# Designing a minibinder against an Achromobacter amidohydrolase family protein

The target was an amidohydrolase family protein from Achromobacter, possibly a single domain of it.

Target sequence: GVAVADDDVADTELTRLHDAGVRGVRVNLESTGASDAAAVSRALSAWAGRLAGQGWHIQVYASLDAIASAAPTLARLPVPVVLDHFAMIPAQLALDDPRVLQVLDLVGSGAAYVKLSASYRISTAPHDGGEAQRITALTRAFIDRNPDRALWASDWPHTNREPGKLPTEISAYRDVPADRLVREIGSWLPDAALQRQVLAANPAALYGF

Starting minibinder: MELYFAFPGDFTEEAEELFKENGLDINDPEFQELERALEELVGEEDFKKARATIFDFHIDPPER

A model of the two together, with the target as the first chain:
Amino acid sequence: GVAVADDDVADTELTRLHDAGVRGVRVNLESTGASDAAAVSRALSAWAGRLAGQGWHIQVYASLDAIASAAPTLARLPVPVVLDHFAMIPAQLALDDPRVLQVLDLVGSGAAYVKLSASYRISTAPHDGGEAQRITALTRAFIDRNPDRALWASDWPHTNREPGKLPTEISAYRDVPADRLVREIGSWLPDAALQRQVLAANPAALYGF
Amino acid sequence: MELYFAFPGDFTEEAEELFKENGLDINDPEFQELERALEELVGEEDFKKARATIFDFHIDPPER
């Protein structure tokens, strides 16, 4: 699992989460003042220091601009890095955009994993022909750079978390049926060996099982 | 057997409590459909590793 935690979270809470199967901390670079590169670097380094040697990773959820700005820091962290939801690269963005190339370099070097997940977060029409082809091309670009650093995730339970609700309260769901997710996997990962690598071997390496 | 998000066996008490705290129900028919679909794709042995991809959910920190 992956936890959203403030930087003042107690070590006893991290231990409780670890015992429950949590192995990552999700960091939102936008909330740490993405325009202040020194503050972002300090926050990431502080988390990496707390998590080093614990089998934990840092999951980054942020805009492409924020990820690209943080790329030098992300490349040097002493823990694994996971870039959520295609590194938030919009489906319409050209693959030769400098920010996309920086993300591809992070993955290609092995410094970061990318989650091939939640196509609806990078496209308003992810299953329409042109957009679907762009998302497939982006997936192939990641795989071509480093097939050992791609993950898939369901993004279950597919919520748009409503303001003012507690995490234990029911939120509105996105309509994301399992057969659509399976078809996306087939399109993105066209052979069984690649599917097993991305769906099983890579997460096993990251989580240590 | 340790729980590494992929739950290679039954859920631990700690994992079940965490799911409750976050309003997650492993008996949800949509979740079970995802599990069946993934098992069909990768086979029974690799499915235990692939379950981590279903459980990639986010947990809010507790209040101080």
């Amino acid at each position: 699992g992956v936890a959203v935690a403030d930087d003042d979270v107690a070590d006893t809470e991290l231990t409780r989460l670890h015992d429950a199967g949590v192995r990552g901390v999700r960091v939102n670079l936008e909330s740490t003042g993405a325009s202040d590169a020194a503050a972002v670097s300090r926050a990431l380094s502080a988390w990496a220091g707390r998590l080093a040697g614990q089998g934990w990773h840092i999951q980054v959820y942020a805009s492409l601009d924020a990820i690209a700005s943080a790329a030098p820091t992300l490349a040097r962290l002493p823990v694994p890095v996971v870039l959520d939801h295609f590194a938030m690269i919009p489906a319409q963005l050209a693959l030769d955009d400098p920010r996309v190339l920086q993300v591809l370099d992070l993955v290609g070097s092995g410094a970061a994993y990318v989650k091939l997940s939640a196509s609806y977060r990078i496209s308003t029409a992810p299953h329409d022909g042109g957009e679907a082809q762009r998302i497939t091309a982006l997936t192939r670009a990641f795989i071509d750079r480093n097939p050992d650093r791609a993950l898939w995730a369901s993004d279950w339970p597919h919520t748009n978390r409503e303001p003012g609700k507690l995490p234990t309260e029911i939120s509105a769901y996105r309509d994301v049926p399992a057969d659509r997710l399976v078809r996306e996997i087939g399109s993105w990962l066209p052979d069984a060996a690649l599917q097993r690598q991305v769906l099983a071997a890579n997460p096993a390496a990251l989580y240590g099982f | 057997m340790e729980l590494y998000f992929a739950f290679p066996g039954d859920f631990t008490e700690e994992a079940e409590e965490l799911f409750k705290e976050n309003g997650l129900d492993i008996n949800d028919p949509e979740f079970q459909e995802l599990e069946r679909a993934l098992e069909e794709l990768v086979g029974e042995e690799d499915f235990k590793k692939a379950r981590a991809t279903i459980f990639d959910f986010h947990i809010d920190p507790p209040e101080r």

All structures and effects described here were computed from models of the binding interface, not measured.

## Round 1: K20N, F57W, P61N

Together, K20N, F57W and P61N were predicted to leave the stability of the complex about the same. Binder position 20, in helix 1, made no lasting contact with either side chain. In the binder's C-terminal loop, F57 had grazed target V2 and W156, whereas the larger tryptophan rested on target P157. P61N gave up packing against target V4. The binder shifted, and gains and losses may have cancelled. The starting design remained the incumbent, the best so far.

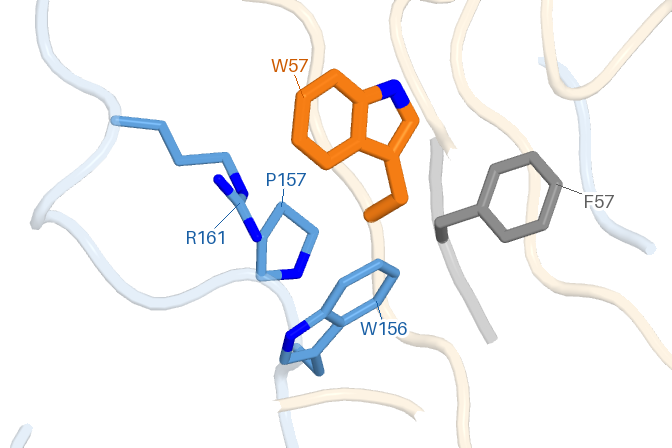
F57W near target W156, P157 and R161, with the old side chain in gray, the new one in orange and target residues in blue. Only one of the repeated predictions is pictured each time, with dashes for its possible hydrogen bonds; the description keeps to bonds found in a majority of the models.

## Round 2: K20E, A50G, I59V

No real change in affinity was expected from K20E, A50G and I59V, so the incumbent stayed. Reversing the charge at binder position 20 created no contact. In helix 3, A50G removed the methyl group that had rested on target L199. As the binder moved, loop position 59 lost its backbone hydrogen bonds to target V2 and V4, which suggested that this pairing contributed little.

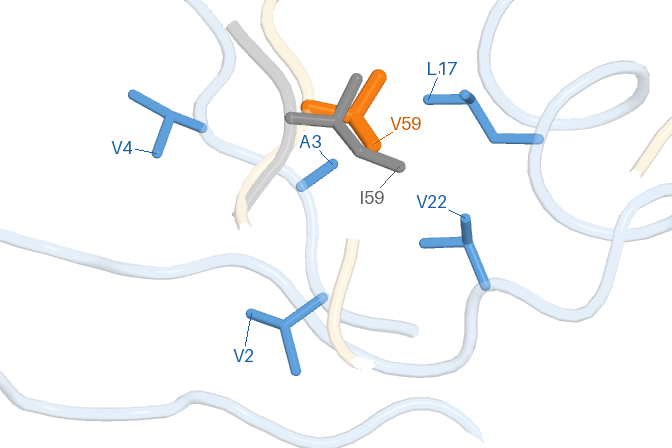
I59V with target V2, A3, V4, L17 and V22.

## Round 3: A6Y, K49Y, P61N

A6Y, K49Y and P61N were predicted neither to stabilize nor to destabilize the complex appreciably, and were dropped. Tyrosine at binder strand position 6 lost alanine's faint contact with target F209. At helix 3 position 49, tyrosine covered the same target residues as lysine (A200, A204 and F209), so this nonpolar patch seemed to accept either a ring or lysine's hydrocarbon stem. N61 only brushed target R161.

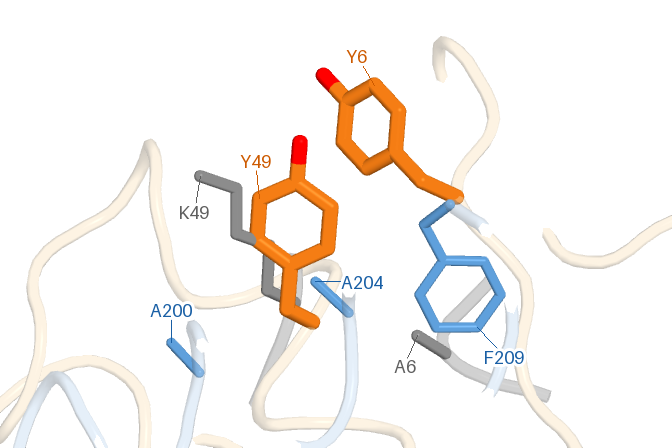
K49Y and A6Y, shown with target A200, A204 and F209.

## Round 4: K20L, F31I, I54V

Expected affinity held steady with K20L, F31I and I54V, leaving the incumbent in place. Binder position 20 again found no partner. In helix 2, isoleucine lay against target W156 as phenylalanine had, so that contact did not require a ring. In helix 3, V54 made a backbone hydrogen bond to target S154, which I54 had only skimmed. Since valine and isoleucine offer the same backbone groups, the bond probably reflected the binder's altered placement.

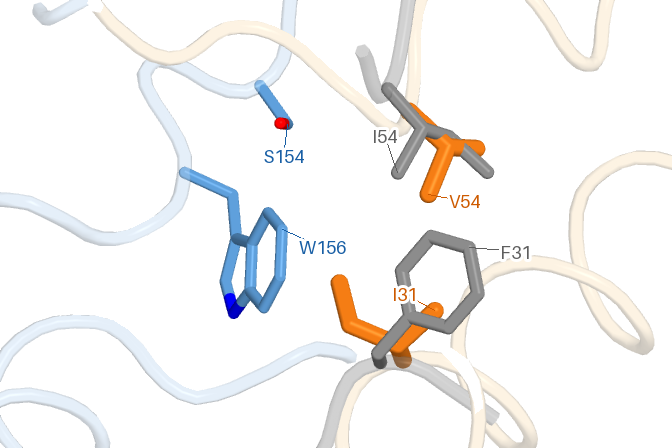
I54V and F31I beside target S154 and W156.

## Round 5: E21Q, D28F, E33K

The combination of E21Q, D28F and E33K left predicted stability essentially unchanged and was not kept. Neutralizing binder E21, in helix 1, removed its salt bridge with target R16. Loop position 28 stayed against target W156, and helix 2 position 33 against target A178, despite very different side chains. In the shifted pose, new contacts at the binder's N-terminus may have offset the lost salt bridge.

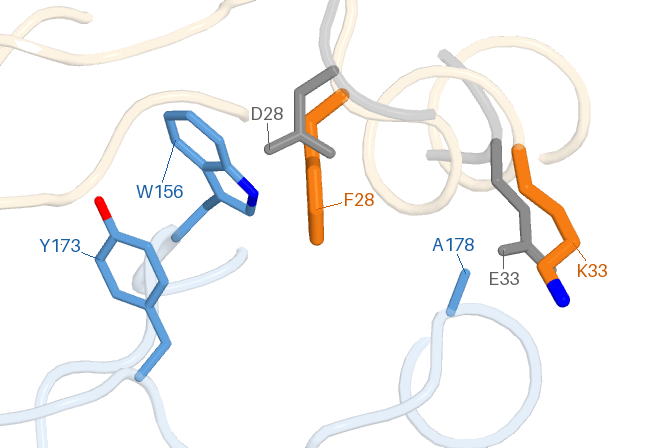
E33K and D28F with target W156, Y173 and A178.

## Round 6: T12S, F31N, L38F

T12S, F31N and L38F were expected to give about the same affinity as the incumbent, which was retained. Binder loop position 12 lost a glancing contact with target D19. Even a polar asparagine at position 31 stayed against target W156. In helix 2, L38 had met target W152, while the bulkier phenylalanine met target L199 instead. The binder moved again, as though its placement were still loosely defined.

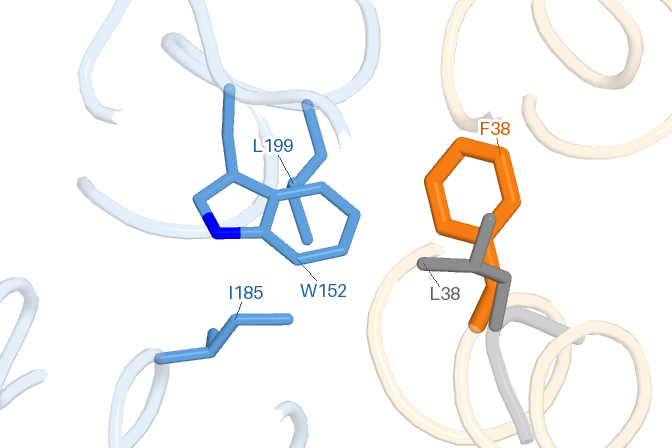
L38F among target W152, I185 and L199.

## Round 7: A6V, H58K

A6V and H58K were predicted to stabilize the complex, and the variant became the incumbent. In the new pose, binder V6 packed against target Y207, where alanine had only grazed target F209. Valine's branched side chain favors strands and offers more nonpolar surface, which may have helped. Binder loop residue H58 had touched target V2, V4 and R26 and hydrogen-bonded to R26 and Q59, yet lysine held none of these contacts. Neither substitution was tested alone, so the credit could not be assigned.

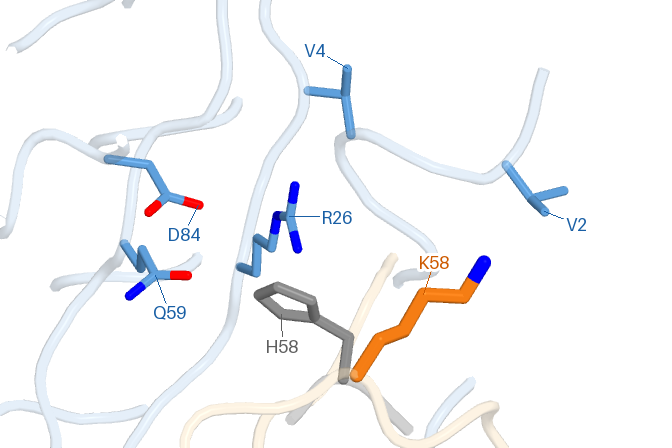
H58K with target V2, V4, R26, Q59 and D84.

## Round 8: E14K, I59L

Affinity was expected to fall with E14K and I59L, and both were discarded. In binder helix 1, lysine kept the contact with target A20 and added target D19, without forming a salt bridge. Loop position 59 traded a light touch on target V22 for one on A3. These local changes explained little. The cost may have come from repositioning, which separated binder L38 and A50 from target L199 and broke the backbone bond between binder T53 and target S154.

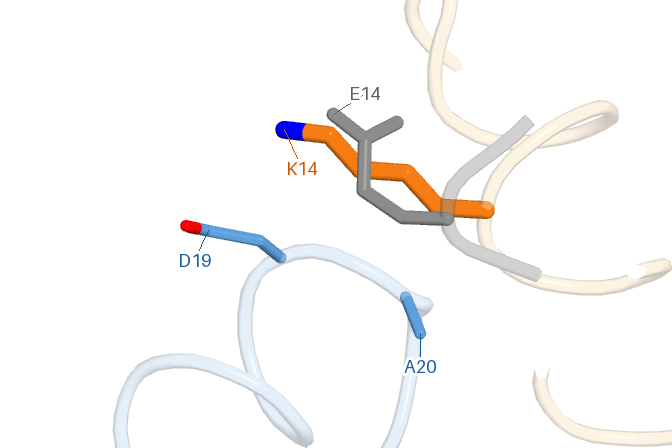
E14K next to target D19 and A20.

## Round 9: M1Q, F57V

M1Q and F57V were predicted to destabilize the complex, so the incumbent stood. The binder's N-terminal methionine had packed against target D6 and W47, while the more polar glutamine settled on nothing. V57 still reached target W156, though with a smaller side chain. The binder shifted, and its D56 no longer packed on target K115. Losing nonpolar surface at either substituted position could have accounted for the decline.

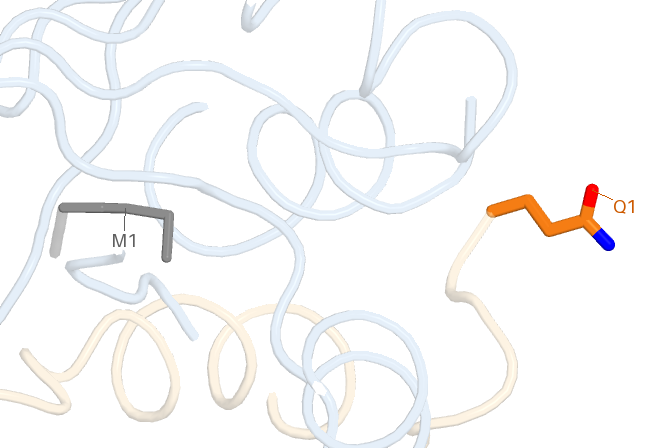
M1Q, with the old binder laid onto the new pose and no target residue near enough to be drawn.

## Round 10: P8A, F31Y, T53S

P8A, F31Y and T53S were expected to enhance affinity greatly, and all were carried into a new incumbent. Binder P8, just past the strand, had rested on target F209. Alanine instead touched target R23 and Y207 and formed a backbone hydrogen bond with target G21. Proline lacks an amide hydrogen and restricts the backbone, so replacing it may have allowed the strand to pair more fully.

Binder Y31 kept the contact with target W156. In helix 3, position 53 left target W152 and S154 for P203 and Y207. Elsewhere in the rearranged complex, binder E2 bonded to the backbone of target N28, and binder M1 and F5 reached target L29 and V9, respectively. The gain belonged to the three substitutions jointly.

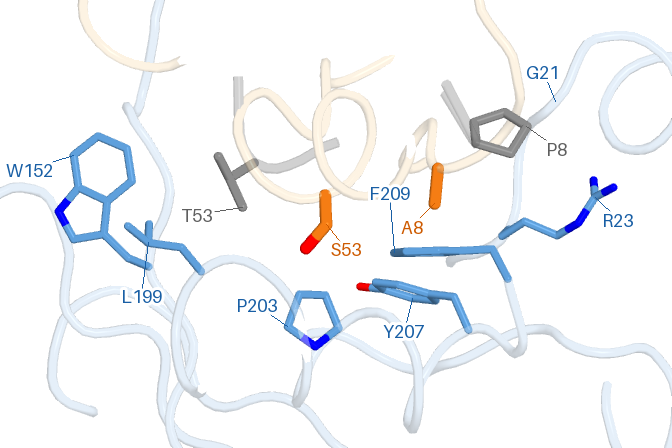
T53S and P8A with target G21, R23, W152, P203, Y207 and F209.

## Round 11: E14D, L18R, L38A

A large destabilization was predicted for E14D, L18R and L38A, which were rejected. No reliable placement of the binder emerged, so only the old contacts offered clues. In binder helix 1, E14 had lain against target A20, and L18 had brushed target L17, A20 and V22. Binder L38 had packed on target W152. Bringing a charge to a nonpolar patch or removing most of a leucine could each have been costly.

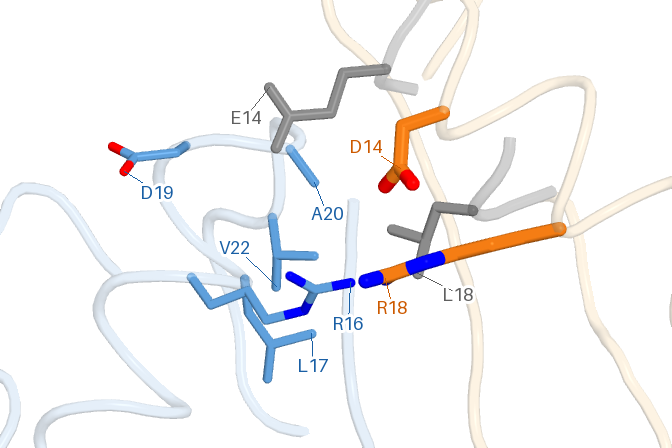
L18R and E14D with target R16, L17, D19, A20 and V22.

## Round 12: L3V, D25M

With L3V and D25M, expected affinity dropped sharply, and the incumbent was kept. This variant also could not be placed with confidence. Binder strand residue L3 had packed against target D6, V27 and W47, while loop residue D25 had only skimmed target W156. Valine may have been too short for the site at position 3, though an effect of methionine on the binder's loop remained possible.

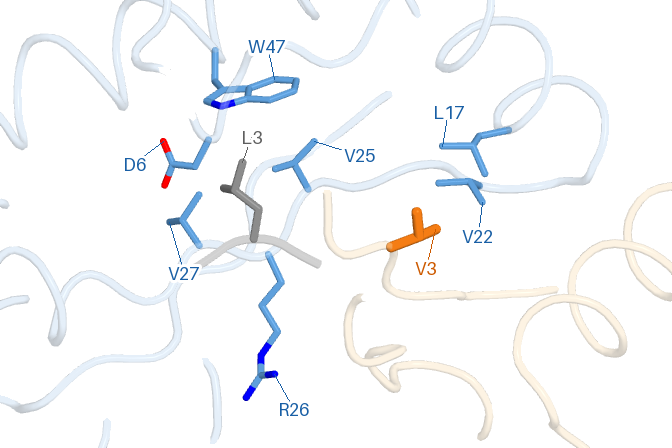
L3V, laid onto the earlier design's pose, with target D6, V25, V27 and W47.

## Round 13: L3S, E30H, F57K

L3S, E30H and F57K were expected to reduce affinity and were not adopted. Serine at binder position 3 made only slight contact with target V27, W47 and their neighbors. In binder helix 2, E30 had grazed target W156, whereas histidine packed against it and hydrogen-bonded to target H158, Y173 and the V176 backbone. Binder K57 stayed on W156 and added a salt bridge to target D155.

These polar gains apparently did not make up for the lost nonpolar packing, which also included binder A50 on target A200 and binder S53 on target Y207.

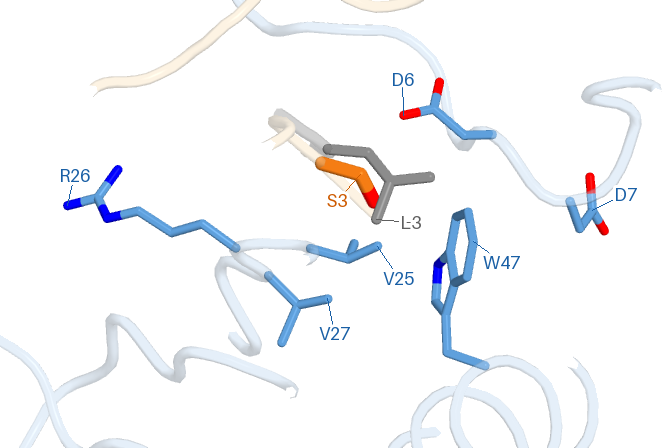
L3S with target D6, V25, V27 and W47.

## Round 14: L3I, E63S

L3I and E63S were predicted to stabilize the complex, giving a new incumbent. Binder I3 retained target V27 and W47 and exchanged target D6 for V25, making its surroundings more nonpolar. Isoleucine combines leucine's size with branching that suits a strand, which may explain why this variant fared better than those carrying valine or serine. Binder position 63 had no lasting contact before or after, but neighboring R64 gained a salt bridge to target D8, so either substitution may have contributed.

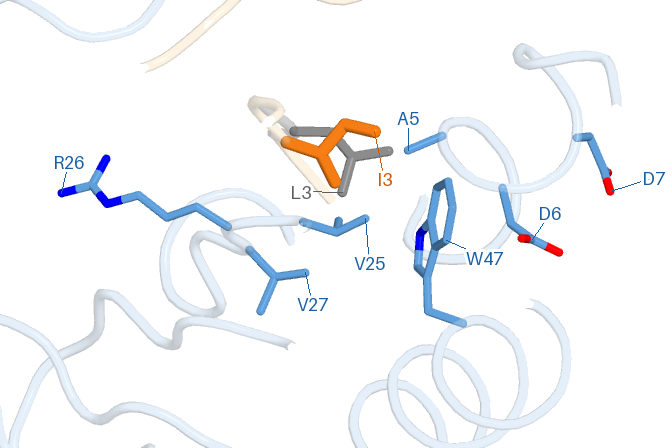
L3I with target D6, V25, V27 and W47.

## Round 15: L38F, K49L

L38F and K49L were expected to reduce affinity severely, and the incumbent stayed. Binder L38 had packed on target W152 and binder K49 on target F209, but the variant yielded no trustworthy pose. L38F had been tolerated in round 6, as had a tyrosine at position 49 in round 3. The interface as rearranged since then may have had less room for phenylalanine, or leucine may have suited position 49 poorly.

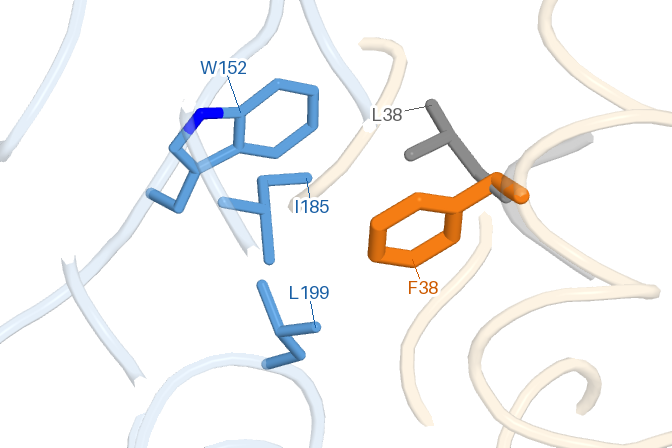
L38F with target W152, I185 and L199.

## Round 16: T12S, L41M, F57A

Predicted stability fell steeply with T12S, L41M and F57A, and none was kept. Binder S12 brushed target D19 and A20, where threonine had made no lasting contact. In helix 2, M41 kept leucine's contact with target I185 and added V182. Alanine at binder position 57 scarcely reached target W156, and binder helix 3 lost its packing on target A200, P203 and Y207. Removing the ring was a plausible cause, since variants with valine or lysine there had also declined, while the one with tryptophan had not.

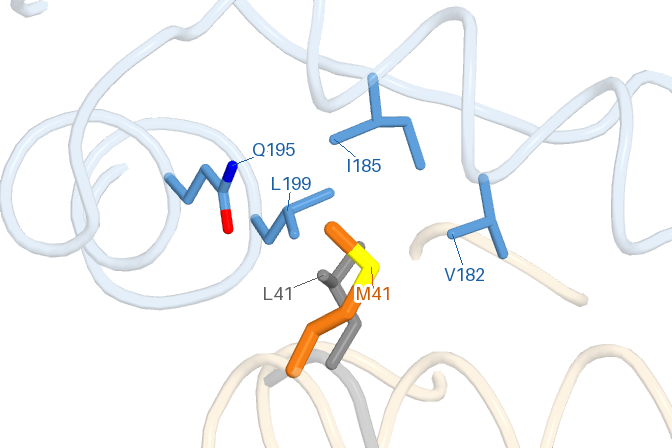
L41M with target V182, I185, Q195 and L199.

## Round 17: T12S, E16K, F55L

T12S, E16K and F55L were predicted to destabilize the complex strongly, leaving the incumbent unchanged. Binder S12 grazed target A20, and helix 1 position 16 stayed clear of the target with either charge. In binder helix 3, F55 had packed against target S154, but leucine lost that contact. Binder L38, A50 and S53 also parted from target W152, A200 and P203, respectively. The ring may have helped seat helix 3, although T12S, shared with round 16, could not be excluded.

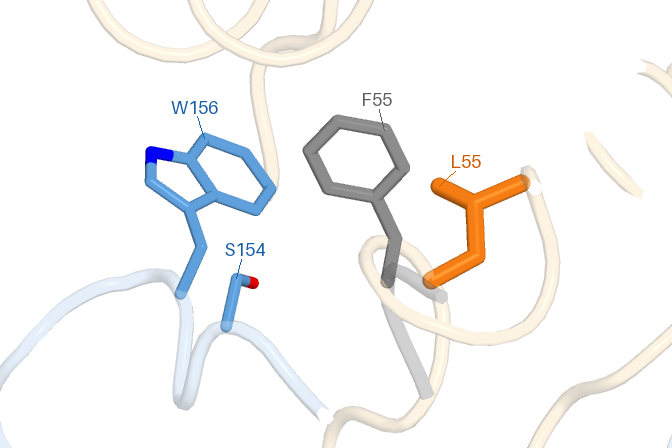
F55L beside target S154 and W156.

## The final design

The best design came from round 14 and carried L3I, A6V, P8A, F31Y, T53S, H58K and E63S. It had a confidently modelled interface and was expected to have far higher affinity than the starting design.

Final sequence: MEIYFVFAGDFTEEAEELFKENGLDINDPEYQELERALEELVGEEDFKKARASIFDFKIDPPSR

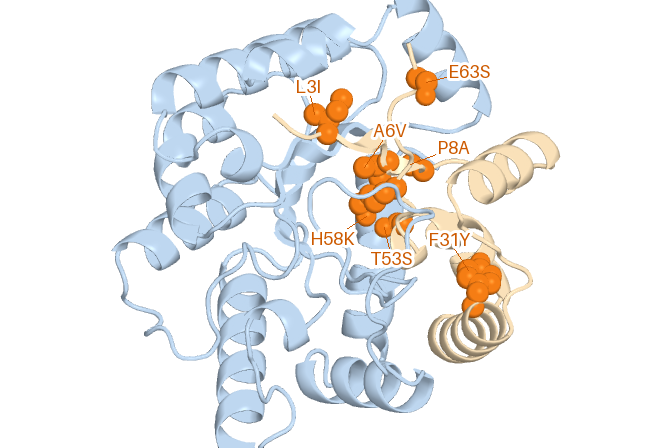
The final complex, with the target in pale blue, the binder in pale orange and side chains that differ from the start as orange spheres.

## What this target wants from a binder

The predictions favored a binder strand and its flanking residues, positions 2 to 9, bonded backbone to backbone with target G21, R23, G24, R26 and N28. Nonpolar side chains accompanied this pairing: binder M1 on target V27 and L29, I3 on V25, V27 and W47, F5 among V9, L14, L17, V22 and W56, and V6 against R26 and H57. The best designs had alanine in place of proline at position 8.

Binder helices 2 and 3 covered a second, largely nonpolar surface. Binder L34 met target W156 and A178, L38 and I54 met W152, L41 met I185, and V42 met L199. Small residues at binder positions 50 and 53 fitted against target A200, P203 and Y207. Aromatic rings appeared preferable at binder positions 55 and 57, beside target S154 and W156, while position 31 accepted varied side chains in the early designs. Binder D56 and R64 supplied salt bridges to target K115 and D8.

The predictions argued against shortening position 3, removing the rings at 55 and 57, or resizing L38 in the later pose, although each of these came with other substitutions. Extra polar bonds did not rescue a variant that had lost nonpolar packing. Overall, the models favored keeping the strand paired and helix 3 seated against the target.